# Side-chain preferences of a minibinder against a Nocardia DUF4873 protein

A phenylalanine set beside a tryptophan in a surface loop is the most distinctive residue of this site on the target, a DUF4873 domain-containing protein from Nocardia. Neighbouring strands and loops add a mixture of valine, tyrosine and arginine side chains. All structures and binding outcomes described here come from computation, and none from experiment.

Target sequence: MTDYDYVGPATVTVGGRDIAVELVLRGHFQGIDGIYRWYGRIRPNPELATAVGDRAEGTVETSFGTAAAVFGDLDFWDRYRVSGRSTPPFFVPKCLADLDDPATTG

Starting minibinder, 85 residues: SYAGMSKRKQRALDKLIRDLKRYGMKDKDLIIRIRGFMIALLAGPMNANSVNPLDDAEKVLLKMIPSPRDRRIFRAAFAPVKAMG

A model of the two together, with the target as the first chain:
Amino acid sequence: MTDYDYVGPATVTVGGRDIAVELVLRGHFQGIDGIYRWYGRIRPNPELATAVGDRAEGTVETSFGTAAAVFGDLDFWDRYRVSGRSTPPFFVPKCLADLDDPATTG
Amino acid sequence: SYAGMSKRKQRALDKLIRDLKRYGMKDKDLIIRIRGFMIALLAGPMNANSVNPLDDAEKVLLKMIPSPRDRRIFRAAFAPVKAMG
């Protein structure tokens, strides 16, 4: 079963450079602290590799929004890991609206 | 070594197979099937929509392992592979 909340294009901003990428993202509420956390993988991209190196901070923008992100940790398929906290750069259907009552949203 | 298999991938595969045997998995046909699945995963086209391909692979491979003992061995041997990639 495929486990993702977003797949498609994005613009990564790292070190003042805007880089067009393809990525897959997912998110979840962390039970202990109630913070929404999201993470994923960015398809191999030489320009991104030059900009990120071992680890970098920046932003991820999609048609749904922009979020602060950390980039690093290449997998076996040379995909950078991307991760962030709070509002993700993808649509969370009705879950945020449905969860306005509990302290599970940040 | 296989086309599309980096040295890092080959080391992970070799370690997995070695650990399965070392930890006591005796079913040689099962080990061959696990190896074949992992070669296809590591050397072949990857599902670009998968965030955690090794977690997905683990789920599939556990369904191939009928013995609870061998499933325990597999989980122990596969954990370092997930950490490597």
């Amino acid at each position: 079963m495929t486990d993702y909340d977003y797949v498609g294009p994005a613009t990564v901003t790292v070190g003042g450079r805007d880089i067009a990428v393809e990525l897959v993202l997912r998110g979840h509420f962390q039970g202990i602290d109630g913070i929404y956390r999201w993470y994923g993988r960015i398809r191999p991209n030489p320009e991104l590799a030059t900009a990120v190196g071992d680890r970098a901070e920046g932003t991820v923008e999609t048609s749904f929004g922009t979020a602060a992100a950390v980039f690093g940790d290449l997998d076996f398929w040379d995909r950078y890991r991307v991760s962030g906290r709070s509002t993700p750069p993808f649509f969370v259907p009705k879950c945020l609206a449905d969860l306005d009552d509990p302290a599970t949203t940040g | 070594s296989y086309a599309g298999m980096s040295k890092r991938k080959q080391r992970a595969l070799d370690k997995l197979i070695r650990d399965l045997k070392r930890y006591g998995m005796k079913d040689k046909d099962l080990i061959i099937r696990i190896r074949g699945f992992m070669i296809a995963l590591l050397a072949g086209p990857m599902n670009a929509n998968s965030v955690n391909p090794l977690d997905d692979a683990e789920k599939v491979l556990l369904k191939m392992i009928p013995s609870p003992r061998d499933r325990r061995i597999f989980r122990a041997a596969f954990a370092p592979v997930k950490a490597m990639g």

In the starting model, target Phe76 is surrounded by binder Arg8, Lys9 and Ala12 from helix 1, Leu42 from helix 2, Leu54 from helix 3 and Met84 from helix 4. Target Trp77 meets binder Leu41, Leu42, Met46, Pro53 and Leu54. The binder loop spanning residues 46 to 52 reaches across the target's strands. Each candidate is made from the best design so far and compared with it.

## The binder loop and its flanking helices

The first candidate combines N47Y, V51E, L54V and G85M, and comes out far behind in the prediction. Binder Val51 originally rests against target Val24, Arg26 and Tyr39, while Asn47 and Gly85 only graze the target. Glutamate could pair with Arg26, but may be costly in a partly nonpolar site, and valine at 54 has less reach toward the aromatic pair. No reliable binding geometry emerges, so these explanations remain inferences.

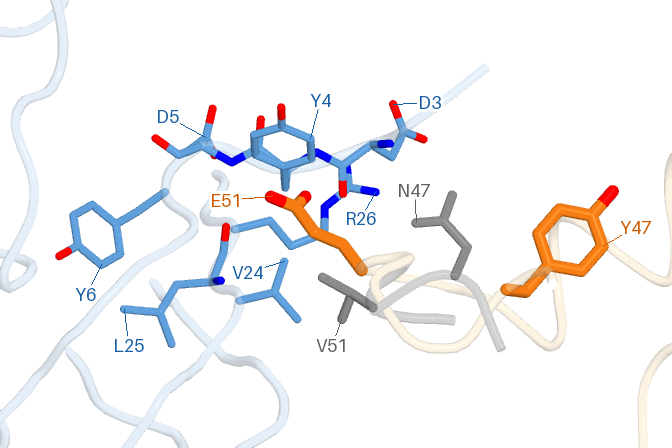
V51E and N47Y overlaid on the earlier pose near target Tyr4, Val24 and Arg26, with old side chains gray, new ones orange and target residues blue. In every panel, a dashed line is a polar contact in that particular model; the text follows the consensus of the predictions, so the two can differ.

L42Y, N49L, V81I and M84F together give a large predicted loss. Binder Leu42 had touched both target Phe76 and Trp77, and Met84 had touched Phe76, so aromatic replacements may crowd that cluster. In the loop, binder Asn49 had lain against target Tyr4 and Val7. The candidate cannot be placed with confidence, and no single substitution can be blamed.

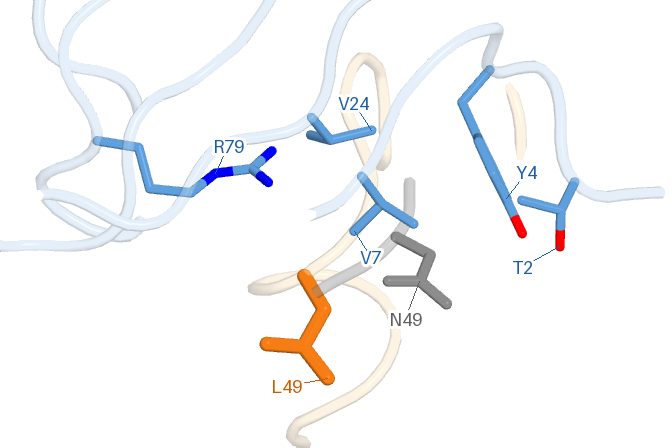
N49L superimposed on the earlier pose, with target Tyr4, Val7 and Val24.

With A12K, L54F, D56P and M84L, the binder falls far behind in the prediction. Binder Ala12, Leu54 and Met84 all border target Phe76 in the starting model, whereas Asp56 is peripheral. Lysine and phenylalanine may overfill the space around the ring, and proline could disturb helix 3, but there is no dependable complex to confirm either idea.

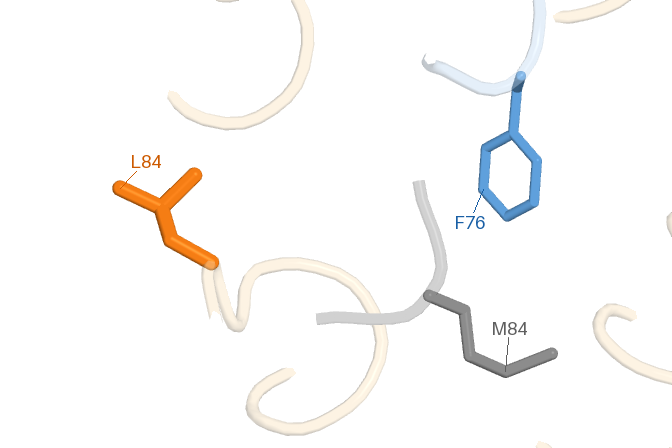
M84L laid onto the earlier pose beside target Phe76.

A large predicted loss follows K9I, A12S, N52L and M84F. The substitutions at 9, 12 and 84 alter the lining around target Phe76. Leucine at 52 also lacks the polar side chain that plausibly lets binder Asn52 hydrogen-bond to target Tyr39. Either change could contribute, and the binder's placement becomes uncertain.

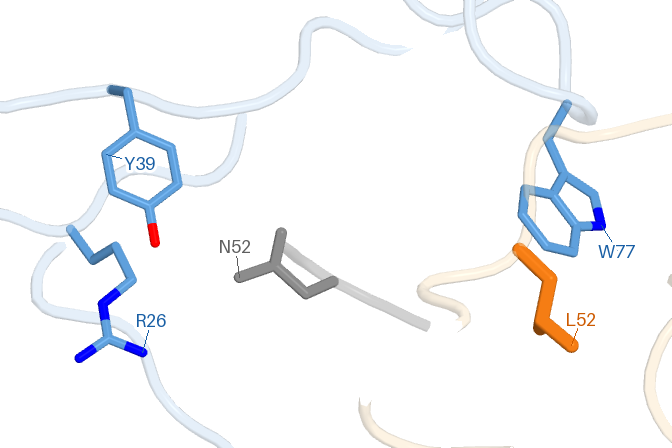
N52L on the earlier pose, among target Arg26, Tyr39 and Trp77.

The candidate carrying L41I, A48D, N52V and K59H comes out far behind in the prediction, with no convincing docked arrangement. Aspartate at 48 might be expected to suit nearby target Arg43. However, valine removes the polar group facing target Tyr39, and isoleucine reshapes a side chain that had leaned on target Trp77. Binder Lys59 had no lasting contact to lose.

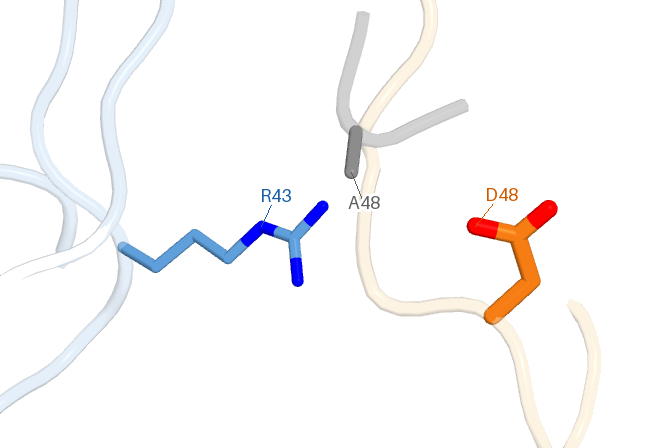
A48D overlaid on the earlier pose next to target Arg43.

## Around target Phe76 and Trp77

Pairing A12N with P53V produces a large predicted loss. Binder Ala12 had fitted against target Phe76, and Pro53, at the start of helix 3, against target Trp77. Asparagine brings a bigger, polar group to the first ring, while valine gives up proline's backbone constraint beside the second. Either may explain why no trustworthy complex results.

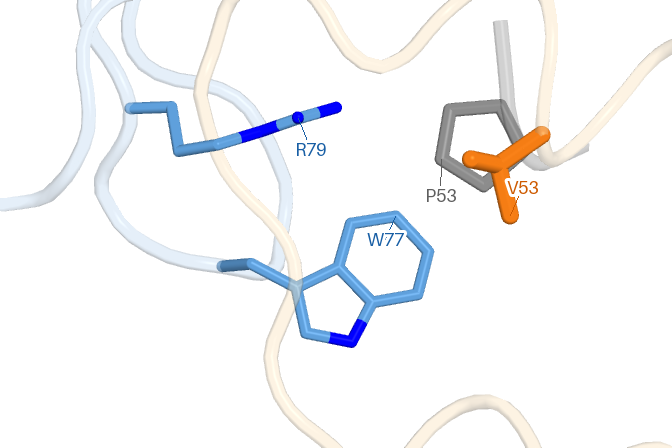
P53V superimposed on the earlier pose, with target Trp77 and Arg79.

L42V, A48W, N49I and M84D leave the binder far behind in the prediction and without a well-defined position. Valine shortens a side chain that had reached both target Phe76 and Trp77, and aspartate puts a charge where methionine had covered Phe76. The added hydrophobic bulk at loop positions 48 and 49 does not rescue the combination, although its own effect is unknown.

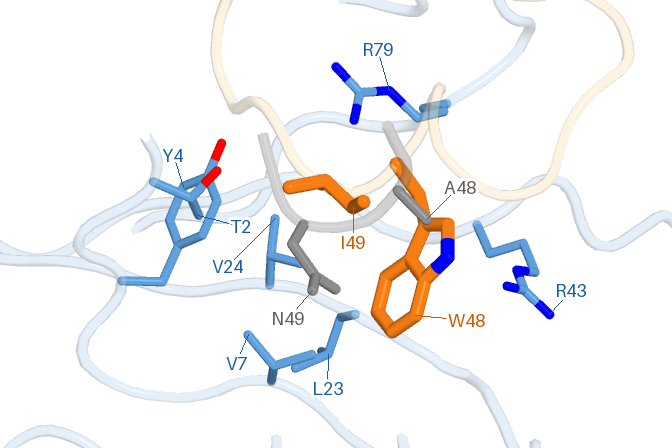
A48W and N49I with target Tyr4, Val7, Val24, Arg43 and Arg79.

On its own, A12Q is a predicted loss. The methyl group of binder Ala12 had sat against target Phe76, and with glutamine the binding mode is no longer clear. This isolated substitution suggests that a small nonpolar residue suits the position, consistent with the combinations that placed lysine, serine or asparagine there.

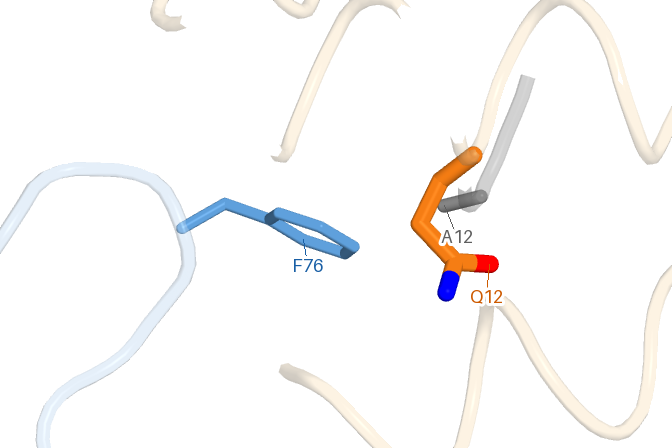
A12Q beside target Phe76.

## The loop against target Arg79 and the strands

N47P comes out ahead in the prediction. Binder Asn47 had only brushed target Thr2, whereas proline lies against target Trp77 and forms a backbone hydrogen bond to target Arg79. Binder Met46 gains contact with target Arg43 and Pro44, although binder Leu54 loses touch with Trp77. Proline restricts backbone rotation and may hold the loop in a shape that suits this surface. N47P is carried forward.

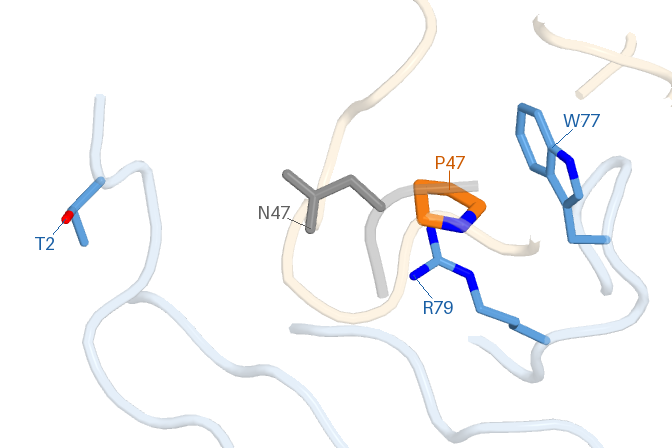
N47P with target Thr2, Trp77 and Arg79.

Applying P47K and N49L to that design gives a predicted loss. Binder Lys47 makes no persistent contact. Leu49 instead meets target Trp77 and Arg79, and its backbone hydrogen-bonds to target Tyr4. The interface shifts elsewhere too: binder Lys9 and Leu54 reach Trp77, and Val51 gains a backbone bond to target Arg41. Meanwhile, binder Leu42, Met46 and Val51 part from target Phe76, Arg43 and Val24, respectively. The new contacts apparently do not make up for the old arrangement.

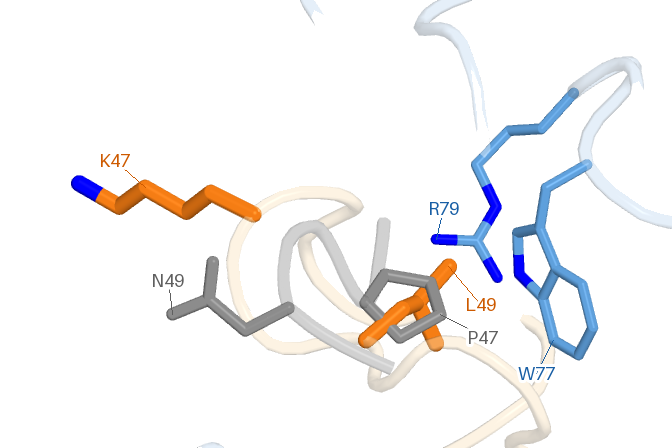
N49L and P47K near target Trp77 and Arg79, with the old binder laid onto the new pose.

The set K9L, A12M, N49Q and V81M lands far behind in the prediction. In the best design so far, binder Lys9, Ala12 and Val81 touch target Phe76, and Asn49 touches target Tyr4. Extra hydrophobic surface can suit an aromatic ring, but methionine at 12 or 81 may need more room than is available. The modelled complex is too uncertain to tell.

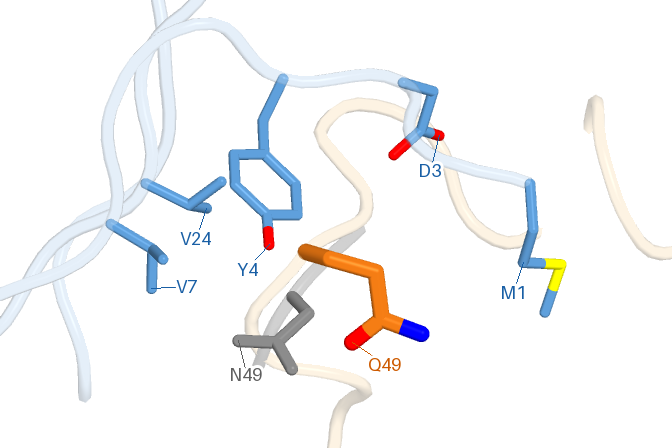
N49Q overlaid on the earlier pose, with target Tyr4, Val7 and Val24.

V51I with G85D brings a large predicted loss. Binder Val51 had nestled among target Val24, Leu25, Arg26, Tyr39 and Gly40, where even one more carbon might not fit. Alternatively, aspartate at the binder's C terminus may be repelled by target Asp75, which Gly85 had skimmed. No reliable pose is available to separate these possibilities.

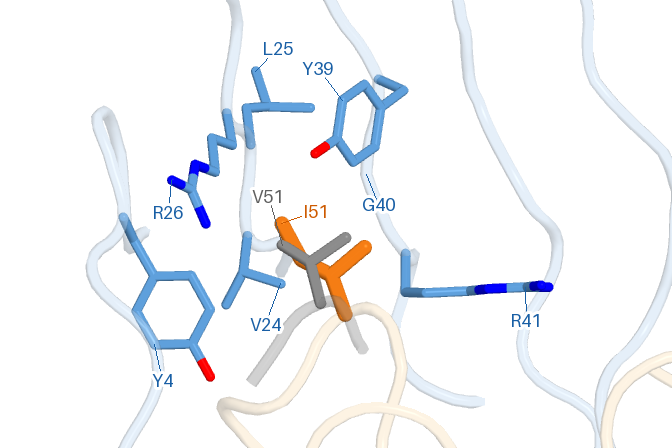
V51I among target Val24, Leu25, Arg26, Tyr39 and Gly40.

## Beside target Tyr39 and Arg26

D29K and N52D yield a predicted gain. Binder Asp52 keeps the hydrogen bond to target Tyr39 and now also lies against that residue. A carboxylate is a good acceptor for a tyrosine hydroxyl, and nearby target Arg26 may favor its charge, though no salt bridge is seen. Position 29 in helix 2 has no stable target contact before or after, but an indirect contribution cannot be excluded. Both substitutions join the best design so far.

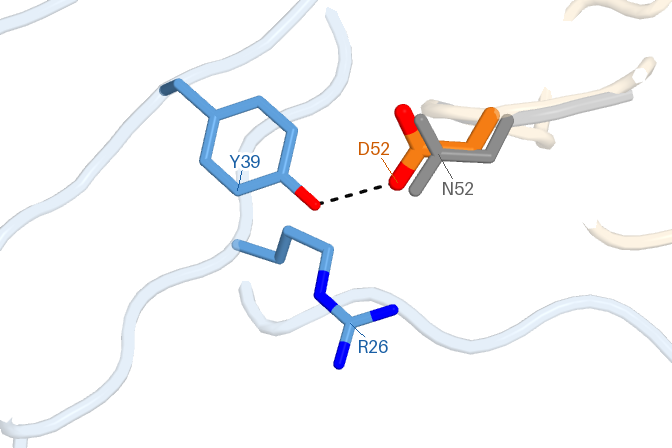
N52D with target Arg26 and Tyr39.

D52R alone puts the binder far behind in the prediction, and its placement is no longer credible. The substitution replaces the compact acceptor at target Tyr39 with a long, positive side chain close to target Arg26. Together with the asparagine and aspartate designs, this suggests that binder position 52 prefers a short hydrogen-bond acceptor.

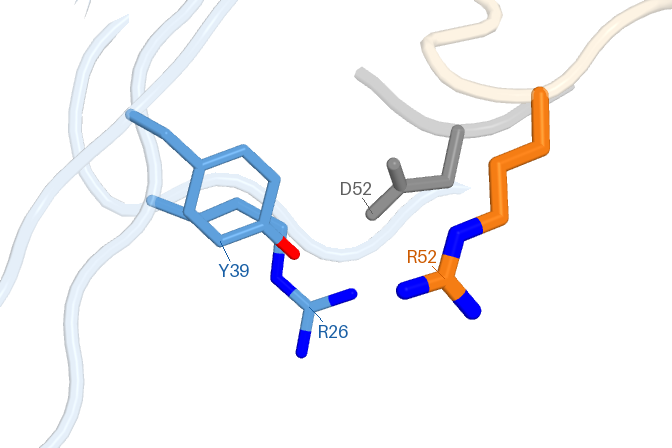
D52R with target Arg26 and Tyr39.

## From target Tyr4 to the aromatic pair

The combination of G36A, A48R, N49F and S50T comes out ahead in the prediction. Binder Phe49 gives up the backbone hydrogen bond that Asn49 made to target Thr2, but covers target Val7 as well as Tyr4, a patch suited to a nonpolar ring. Binder Thr50 loses serine's contact with Thr2 and keeps the backbone bond to target Arg79. Binder Val51 adds its own backbone bond to Arg79, and Val81 settles against target Phe76.

Binder Ala36 makes no steady contact, though it may stabilize helix 2. Binder Arg48 sits near the like charge of target Arg43, so it may be merely tolerated. The gain belongs to the group, and all four substitutions are retained.

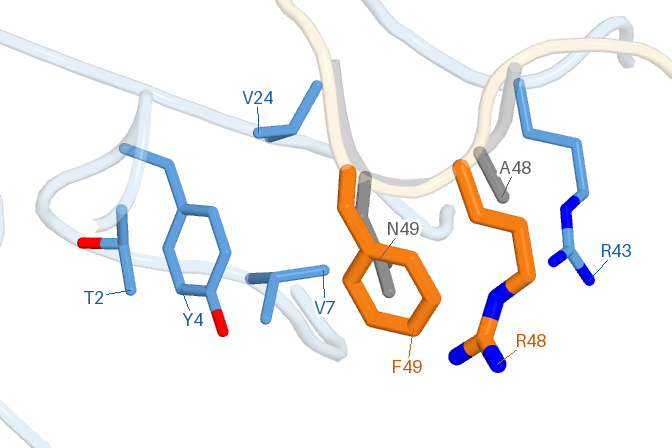
N49F and A48R with target Tyr4, Val7 and Arg43.

K9A, R48M, F49L and D52F amount to a large predicted loss. Methionine removes the positive charge near target Arg43, but the other substitutions trim the side chains facing target Phe76 and Tyr4 and remove the acceptor facing target Tyr39. Losing binder Asp52 is a plausible cause given the D52R result, although the candidate has no dependable structure to inspect.

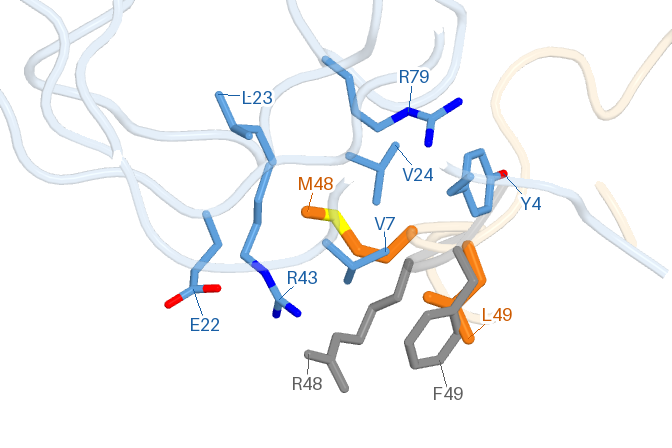
F49L and R48M with target Tyr4, Val7, Val24 and Arg43.

The single substitution L54N falls far behind in the prediction. Binder Leu54 in helix 3 had formed part of the wall around target Phe76, and with asparagine no clear binding mode remains. The shorter, polar side chain probably covers the ring poorly. Valine and phenylalanine appeared here only in losing combinations, which hints that shape may matter too.

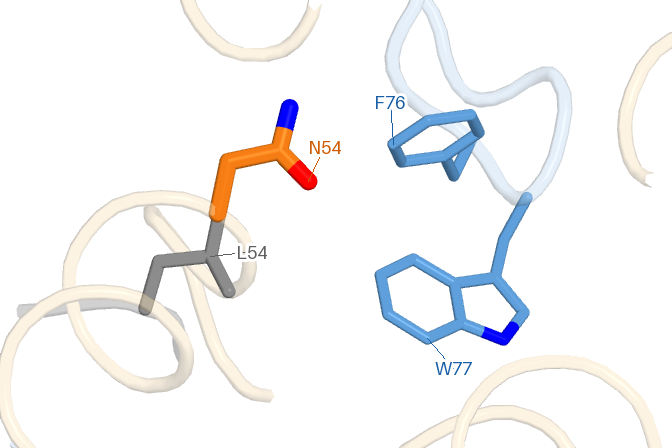
L54N beside target Phe76 and Trp77.

For M46P, the result is a large predicted loss. Binder Pro46 still touches target Pro44 and Trp77, but lacks methionine's contacts with target Arg43 and Arg79. Binder Val51 also loses its backbone bond to Arg79, and Val81 leaves target Phe76. Although proline helps at position 47, position 46 seems to need methionine's reach or its freer backbone.

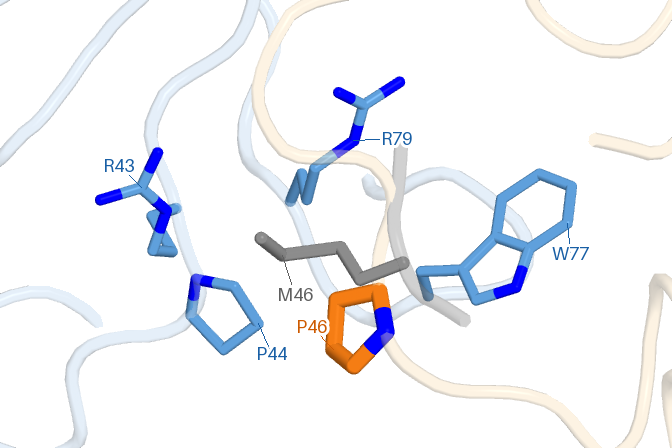
M46P with target Arg43, Pro44, Trp77 and Arg79.

## The whole interface

The best design overall carries D29K, G36A, N47P, A48R, N49F, S50T and N52D. It comes out far ahead of the start in the prediction, and its interface is modelled with confidence.

Final sequence: SYAGMSKRKQRALDKLIRDLKRYGMKDKKLIIRIRAFMIALLAGPMPRFTVDPLDDAEKVLLKMIPSPRDRRIFRAAFAPVKAMG

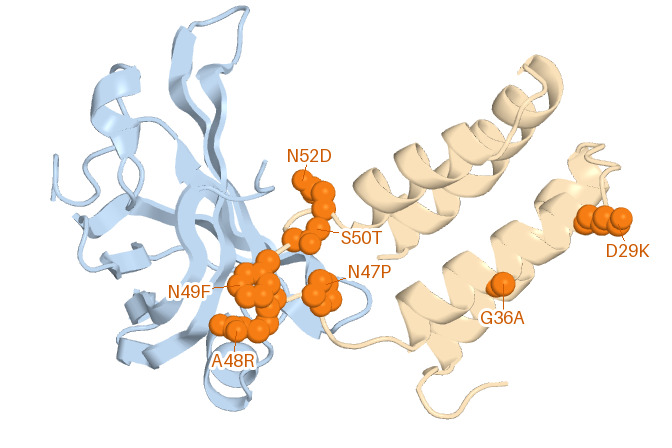
The whole final complex, with the target pale blue, the binder pale orange and side chains that differ from the start shown as orange spheres.

The predictions favor a close-fitting, largely nonpolar enclosure for target Phe76 and Trp77. On the binder, this means a small Ala12 and an aliphatic Leu54, each supported by a single-substitution comparison. Lys9, Leu41, Leu42, Pro53, Val81 and Met84 complete the enclosure, but are varied only in combinations. Binder Arg8, never varied, hydrogen-bonds to the backbone of target Leu74 and Asp75.

In the binder loop, the predictions favor a long, flexible Met46 followed by a rigid Pro47, with backbone hydrogen bonds from positions 47, 50 and 51 to target Arg79. The preferred design also places an aromatic residue at 49 against target Tyr4 and Val7, a compact valine at 51 against the strands, and a short acceptor at 52 beside target Tyr39.

The computed outcomes argue against bulk or polarity at binder position 12, a polar residue at 54, proline at 46, and a positive or hydrophobic residue at 52. Changing several neighbours of target Phe76 at once also fares consistently poorly. Binder Arg48 and Asp56 remain close to the like charges of target Arg43 and Asp3, respectively, and no candidate isolates the effect of relieving either.